An arginine on a helix of the target, the regulatory protein ArsR, formed a salt bridge with CDR3 of the starting nanobody. The alanines and leucine just beyond it offered a nonpolar surface to CDR1 and CDR2.

Target sequence: MEQVNAILALAALAQSTRLETFRLLVRHEPDGLPAGDIARALAVPHNTMSTHLNILARAGLVSSERRSRLIVYRADVSRLRDLTLFLVQDCCGGNADLCAPLVEALNPCRSSEKVAP

Starting nanobody: QVQLVETGGGLVQPGGSLRLSCTASGFTFRNHLMNWVRQAPGKGLEWLSSISVFGGRALYADSVKGRFTISRDNAKNTLYLQMNSLQPDDTAVYFCAKEAPGSDYGGMDYWGQGTQVTVSS

Folding the sequences together gives this model.
């Protein structure tokens, strides 16, 4: 991931509604949500929600697809992975003690608790 | 089975305070916008407040704005309503209500049995 794209993704997440939108869409993988459902869940006016979704989409953090008569938004988890790797990539080369707690923390879904699919 | 159980009602003097609680089960509480509504004697349901899924936004009816505070604890599946500066016309049965997902009609699909709040000298 190039630095300019990392800055774009970080800037897109640096707002409370956009951060909550991304987290909500992660919760709803793989199905995603229509914009109206996102707006209602976050208690945000529909026109405001559309603006936030456009900003997230331009940053590559969400994608949309037409499903029948609805446009459904999904989080792009691979963009989040790429951003996380960009932020921590220098740990892999020389300071495992610095990053080991972070790597262990990023695996809580598999190591500490199992939730039915 | 969706269940919502309201507690914390009672008798209070005008100007007093109460904190209502609503414990939820049978659905994924943290995925739903939640509401407080009330029904005064002989009247219809009145929407009071809504809170977003992460608790970051709250909406209030003009009649309670500034006096009531909605909050939620997603780890405990619990919704709260802090009610301050209570007046006699706040006397009602108070219900918590779950939002209806993905409906053209919107609104609320489940609520509890309610808790009575009485504001009287």
């Amino acid at each position: 991931m190039e630095q300019v794209n990392a800055i774009l993704a970080l800037a897109a997440l640096a707002q409370s509604t956009r951060l909550e939108t991304f987290r909500l869409l992660v919760r709803h993988e793989p199905d995603g949500l229509p914009a109206g459902d996102i707006a209602r869940a976050l208690a945000v006016p529909h026109n405001t929600m559309s603006t936030h979704l456009n900003i997230l989409a331009r940053a590559g953090l969400v994608s949309s697809e037409r499903r029948s008569r609805l446009i459904v938004y999904r989080a792009d988890v691979s963009r989040l992975r790429d951003l996380t790797l960009f932020l921590v990539q220098d740990c892999c080369g020389g300071n495992a003690d610095l990053c080991a707690p972070l790597v262990e923390a990023l695996n809580p879904c598999r190591s500490s608790e199992k939730v039915a699919p | 089975q969706v269940q919502l159980v309201e507690t914390g009602g009672g008798l209070v003097q005008p100007g007093g305070s109460l904190r209502l609680s609503c414990t939820a089960s049978g659905f994924t509480f943290r995925n739903h916008l939640m509401n407080w509504v009330r029904q005064a004697p002989g009247k219809g349901l009145e929407w009071l407040s809504s809170i977003s899924v992460f608790g970051g936004r709250a909406l209030y009816a003009d009649s309670v704005k500034g006096r009531f505070t909605i909050s939620r604890d997603n780890a405990k599946n619990t919704l709260y309503l802090q009610m301050n500066s209570l007046q006699p016309d706040d006397t009602a049965v108070y219900f918590c209500a779950k939002e209806a997902p993905g409906s053209d009609y919107g609104g609320m699909d489940y609520w509890g049995q309610g808790t009575q709040v009485t504001v009287s000298s």

All structures and binding effects here were computed, not measured, and may be mistaken. Residues are numbered sequentially along each chain, not by an antibody scheme. Each mutant was built on and compared with the baseline, the best design up to that point.

## Mutant 1: E99D+Y105E

In CDR3, E99 formed the salt bridge with that arginine, target R40, while Y105 had no lasting contact with ArsR. The prediction was that E99D+Y105E strengthened binding. The shorter D99 kept the bridge, and E105 grazed R40. Extra negative charge near the arginine may have helped, although neither replacement was tested alone. Both entered the baseline.

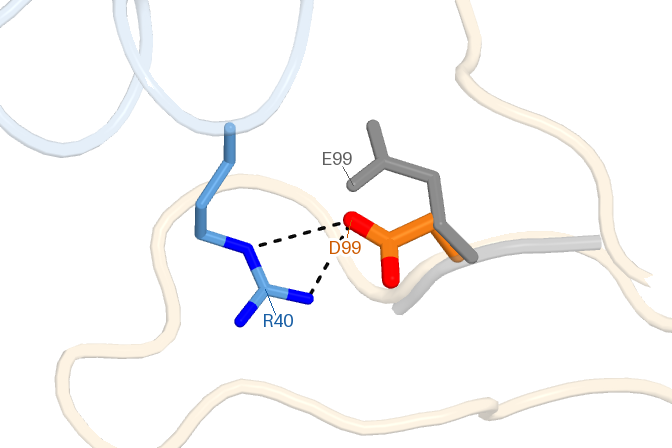
E99D beside target R40, with the old side chain in gray, the new one in orange and the target in blue. In every panel, a dashed line is a polar contact in that particular model; the text follows the consensus of the predictions, so the two can differ.

## Mutant 2: R30Y

R30 in CDR1 made a backbone hydrogen bond with target R27 and lay against it, bringing like charges together. The verdict on R30Y was that binding likely stayed about the same, so the baseline stood. Y30 kept the hydrogen bond and rested on target R27, A116 and P117. Trading the positive charge for an aromatic ring apparently brought little net benefit.

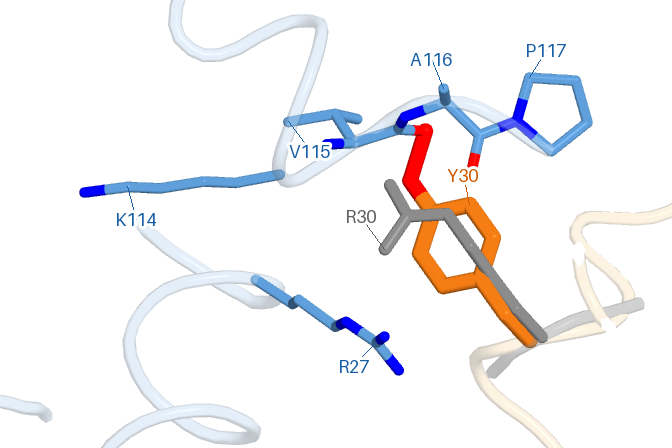
R30Y with target R27 and the stretch from K114 to P117.

## Mutant 3: F54L+G107E

F54 in CDR2 nestled among target E20, R23, L24, R27 and L42, whereas G107 in CDR3 only brushed target R40. Next to the baseline, F54L+G107E was predicted to bind far worse and was dropped. No reliable arrangement of the complex emerged. Leucine may have filled the ring's niche poorly, but the added glutamate could also have been responsible.

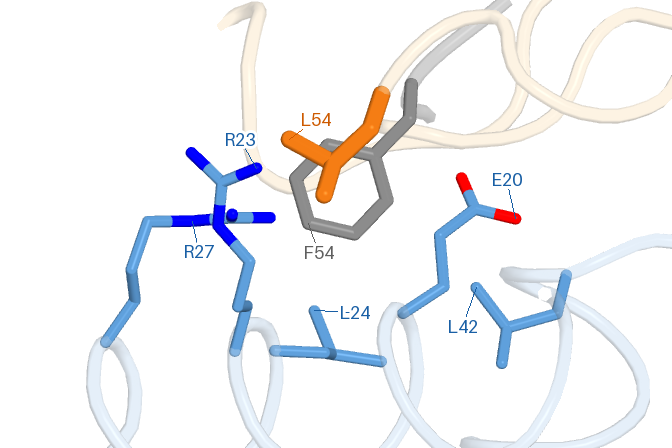
F54L amid target E20, R23, L24, R27 and L42.

## Mutant 4: F54D+R57F

This mutant replaced the same ring together with R57 in CDR2. In the baseline, R57 hydrogen-bonded to target T17, formed a salt bridge with E20 and lay along A43 and V44. With F54D+R57F, the complex was expected to form far less readily, and the pair was discarded. The nanobody could not be placed with confidence. Plausibly, aspartate was costly to bury where the ring had been, and phenylalanine could not supply the arginine's polar bonds.

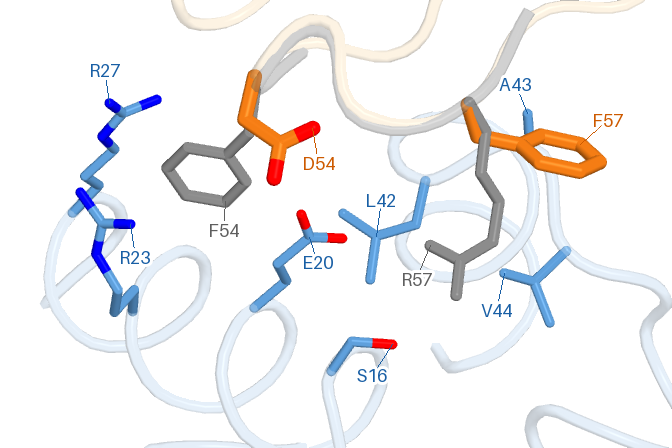
F54D+R57F laid onto the earlier design's pose, near target E20, R23, R27, L42, A43 and V44.

## Mutant 5: N31Y

N31 in CDR1 made only glancing contact with target R27 and H28. The expectation was that N31Y weakened binding, so asparagine stayed. Y31 leaned on target R27, while binder R30 lost its own packing there. The ring seems to have competed with its neighbor for the same surface.

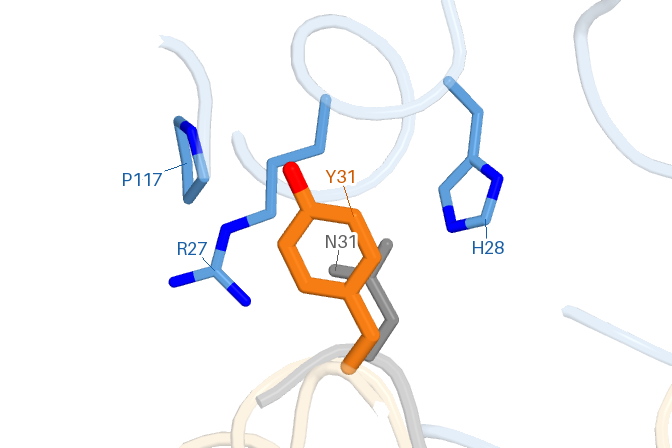
N31Y with target R27, H28 and P117.

## Mutant 6: G56T

G56 in CDR2 scarcely reached target E20. In short, G56T likely gave better binding. T56 both hydrogen-bonded to E20 and packed against it. Threonine carries a hydroxyl and a methyl group close to the backbone, which probably suited the short gap to the glutamate. The replacement joined the baseline.

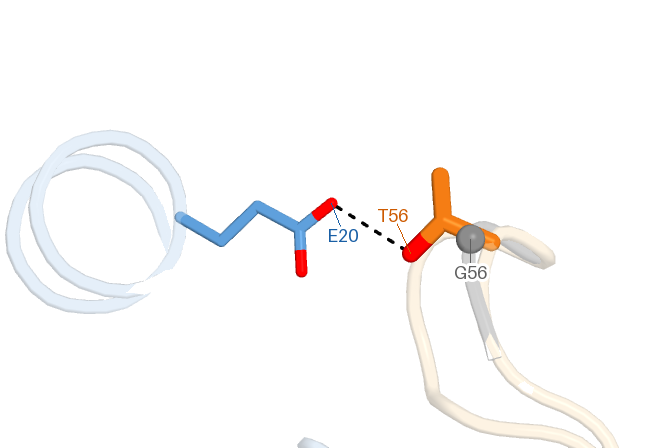
G56T beside target E20.

## Mutant 7: V53Y

V53 in CDR2 sat against target A41, and their backbones shared a hydrogen bond. Compared with the baseline, V53Y was predicted to bind far worse and was set aside. It yielded no dependable pose. A bond between backbones holds two chains close, so there was probably too little room for tyrosine.

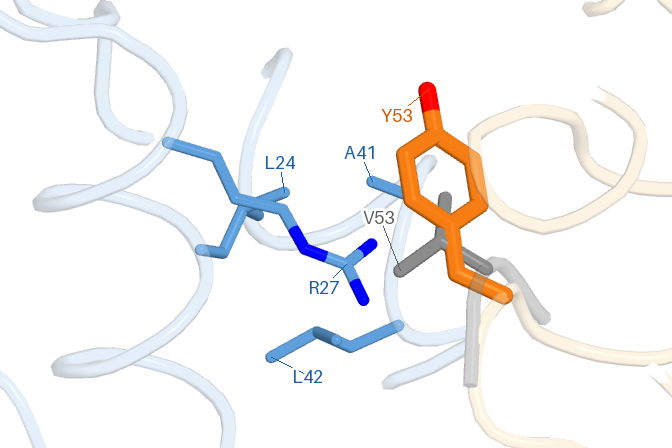
V53Y with target L24, R27, A41 and L42.

## Mutant 8: L33D+R57G

Binder L33 in CDR1 rested on target A43, and binder R57 spanned target T17, E20, A43 and V44. After L33D+R57G, the complex was predicted to form far less readily, and neither replacement was kept. The binding geometry was left uncertain. Aspartate would have put a charge beside nonpolar A43, and glycine removed the arginine's side chain entirely. Either could have done the damage.

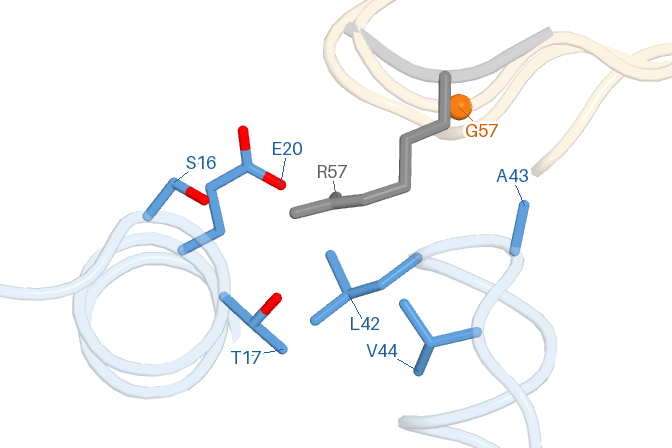
R57G laid onto the earlier design's pose, near target T17, E20, L42, A43 and V44.

## Mutant 9: L33Q+D99Y

Binder L33 touched target A43, while binder D99 lay against target R40 and paired with its charge. The prediction was that L33Q+D99Y greatly weakened binding, leaving the baseline unchanged. Both new side chains contacted R40, and Q33 hydrogen-bonded to its backbone. These contacts apparently did not make up for the loss of the salt bridge and the leucine's packing on A43.

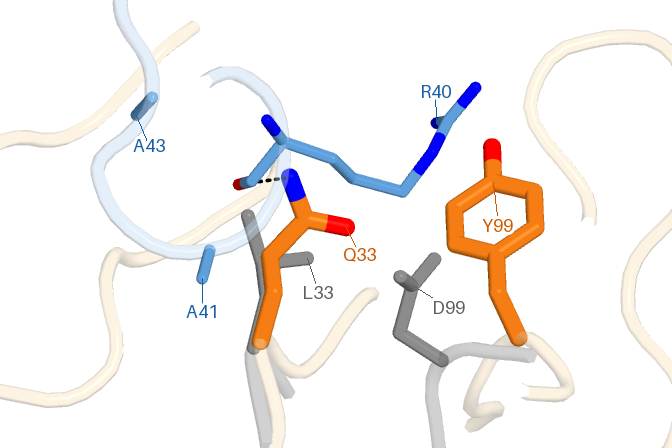
L33Q+D99Y with target R40, A41 and A43.

## Mutant 10: R30D+P101L

Binder R30 still lay against the like-charged target R27, and P101 in CDR3 just skimmed target R40. The verdict on R30D+P101L was likely better binding, and both were carried forward.

D30 kept the backbone hydrogen bond to R27 without the repulsion, and L101 settled against target D37. Binder D104 gained packing on target P34 and hydrogen bonds involving the backbone at G36 and D37, although binder D99 lost its packing on R40. Since removing the positive charge in R30Y had changed little, a better-seated CDR3 or the new negative charge at position 30 was the likelier cause. The two were not separated.

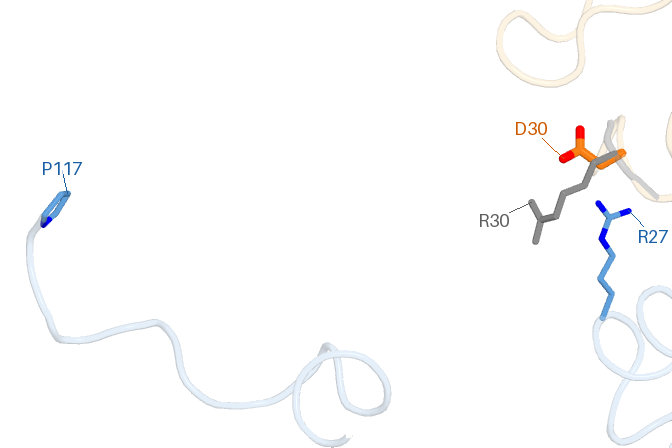
R30D with target R27 and P117.

## Mutant 11: S52W

The small S52 in CDR2 was tucked against target L42. Next to the baseline, S52W was computed to bind far worse, and serine was retained. No trustworthy pose was found. The bulky indole probably could not fit without pushing CDR2 off the target.

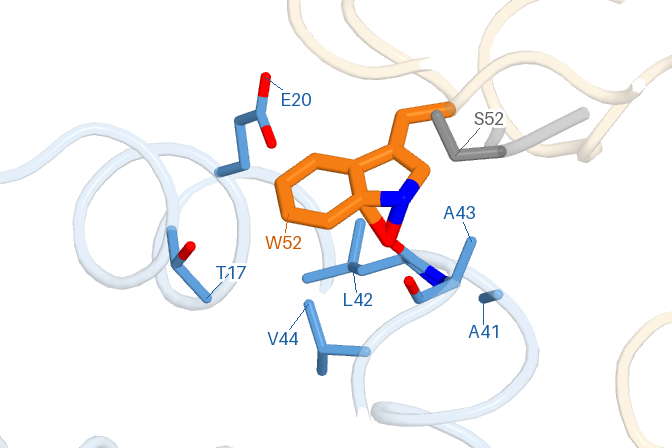
S52W with target T17, E20 and the stretch from A41 to V44.

## Mutant 12: L33F+E105P

Binder L33 now contacted target R40 as well as A43, while binder E105 lightly touched target D37 and R40. With L33F+E105P, the complex was expected to form much less readily, so the pair was dropped. F33 added contact with target A41 and P105 grazed R40, but binder D104 lost its hold on target P34, G36 and D37. Either the larger ring or proline's restricted backbone may have shifted CDR3.

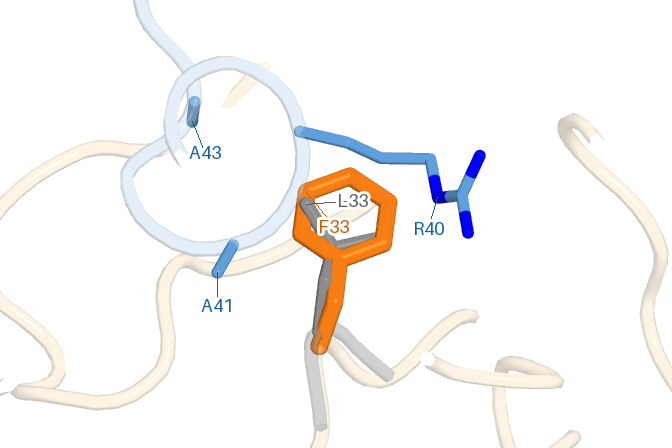
L33F with target R40, A41 and A43.

## Mutant 13: L101Y

L101 in CDR3 lay against target D37. The expectation was that L101Y weakened binding, and leucine stayed. Y101 hydrogen-bonded to target H28 and contacted the target's L33, D37 and A41. Elsewhere, binder L33 lost its packing on target R40, binder A100 its backbone hydrogen bond to R40, and binder D104 its packing on target P34. The tyrosine seems to have made its contacts at its neighbors' expense.

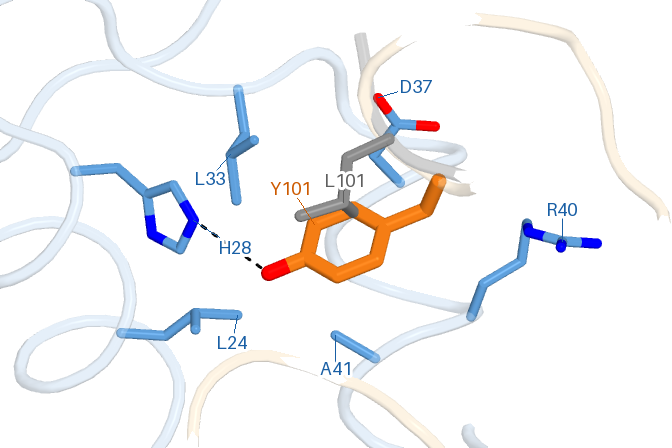
L101Y among target L24, H28, L33, D37, R40 and A41.

## Mutant 14: R57I

Binder R57 hydrogen-bonded to target T17 and the backbone of L42, paired with E20, and covered A43 and V44. In short, R57I likely gave far worse binding and was not kept. I57 retained only the contact with A43. Binder D104 also let go of target P34, G36 and D37, although binder D30 gained packing and a salt bridge with target R27. This lone replacement suggested that the site needed arginine's reach and charged tip as well as its hydrocarbon stem.

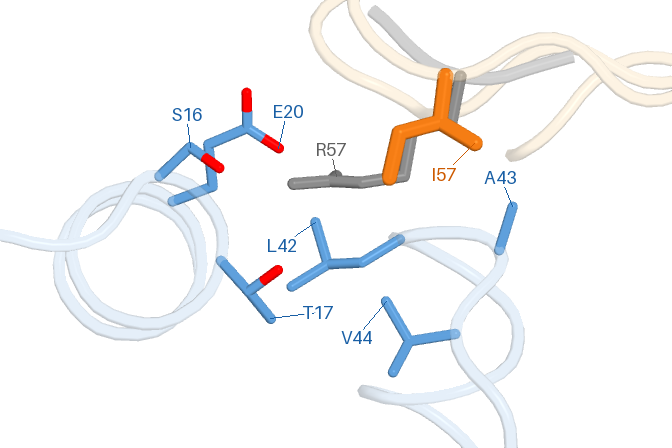
R57I with target S16, T17, E20, L42, A43 and V44.

## Mutant 15: D30R+L33I

In CDR1, D30 made a backbone hydrogen bond with target R27, and L33 rested on target R40 and A43. Relative to the baseline, D30R+L33I was predicted to bind far worse and was discarded. R30 kept the bond but again pressed a positive charge against R27, while I33 touched target R40 and A41 and left A43. Binder L59 also lost A43, and binder D104 lost target P34 and G36. Renewed repulsion and isoleucine's different branching may both have contributed.

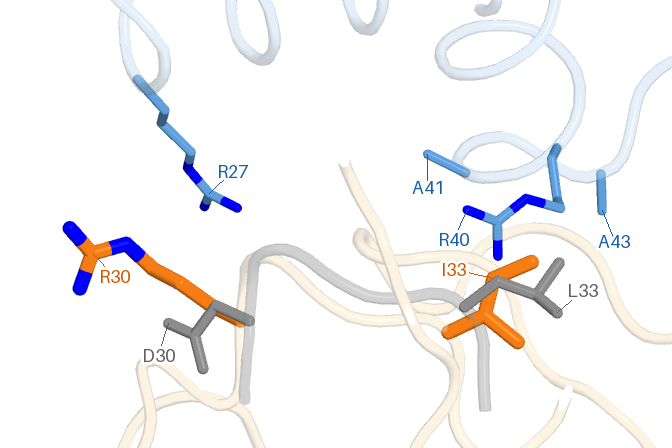
D30R+L33I with target R27, R40, A41 and A43.

## Mutant 16: L101H

Here histidine replaced binder L101, which packed against target D37. After L101H, the complex was predicted to form less readily, so the baseline held. H101 only brushed target H28 and D37. Binder D104 lost its contacts with target P34, G36 and D37, though binder D30 gained a salt bridge with target R27. As with tyrosine, a polar ring seemed to support the loop less well than leucine.

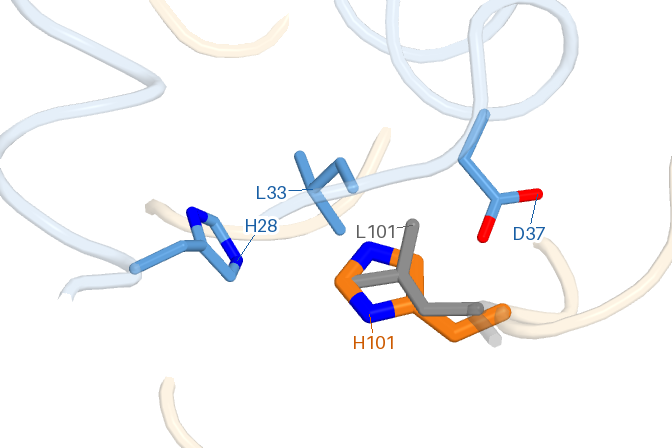
L101H with target H28, L33 and D37.

## Mutant 17: S103D+G107Y

In CDR3, S103 made faint contact with target D37 and L70, as did G107 with target R40. The prediction was that S103D+G107Y left binding about the same, and the pair was not adopted. D103 sat near the like-charged D37, and Y107 found no steady partner. A backbone hydrogen bond to R40 was lost by binder A100 and gained by binder E105. The replaced positions were probably peripheral, though opposing effects could have canceled.

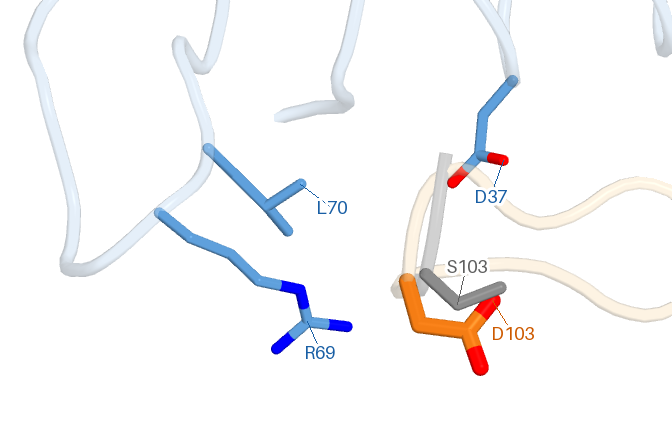
S103D with target D37, R69 and L70.

## The final design and what the predictions favored

The best design was mutant 10, which carried R30D+G56T+E99D+P101L+Y105E. It was predicted to bind far better than the start, and its interface was modeled with confidence.

Final sequence: QVQLVETGGGLVQPGGSLRLSCTASGFTFDNHLMNWVRQAPGKGLEWLSSISVFGTRALYADSVKGRFTISRDNAKNTLYLQMNSLQPDDTAVYFCAKDALGSDEGGMDYWGQGTQVTVSS

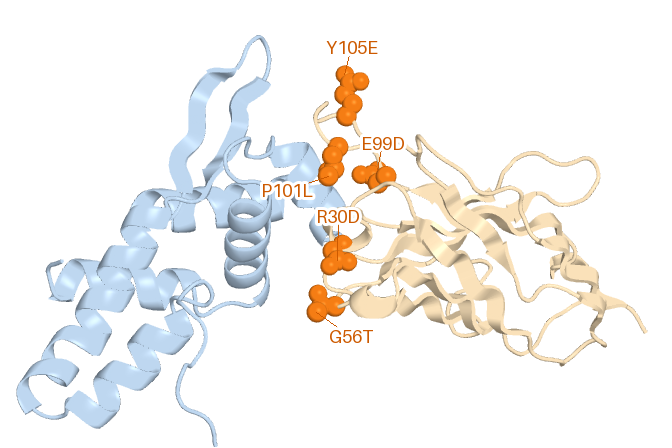
The final complex, with ArsR in pale blue, the nanobody in pale orange and the side chains that differ from the start as orange spheres.

The predictions favored a closely fitted CDR2: a small S52 against target L42, a compact V53 against target A41, and the F54 ring among target E20, R23, L24, R27 and L42. Target E20 was best served by the hydroxyl of binder T56 and the long, positive side chain of binder R57. Around target R40 and A43, the preferred binder had leucine at position 33 and acidic residues at 99 and 105. An aliphatic L101 against target D37 accompanied the contacts of binder D104 with target P34, G36 and D37, while binder D30 faced target R27. The preferences at binder positions 33, 54, 99 and 105, and for aspartate at 30, rested only on paired replacements and were less certain.

The predictions disfavored large aromatic side chains at binder positions 31, 52 and 53, polar rings at 101, and loss of the arginine at 57. They also argued against replacements that added local contacts while dislodging neighboring residues, particularly in CDR3.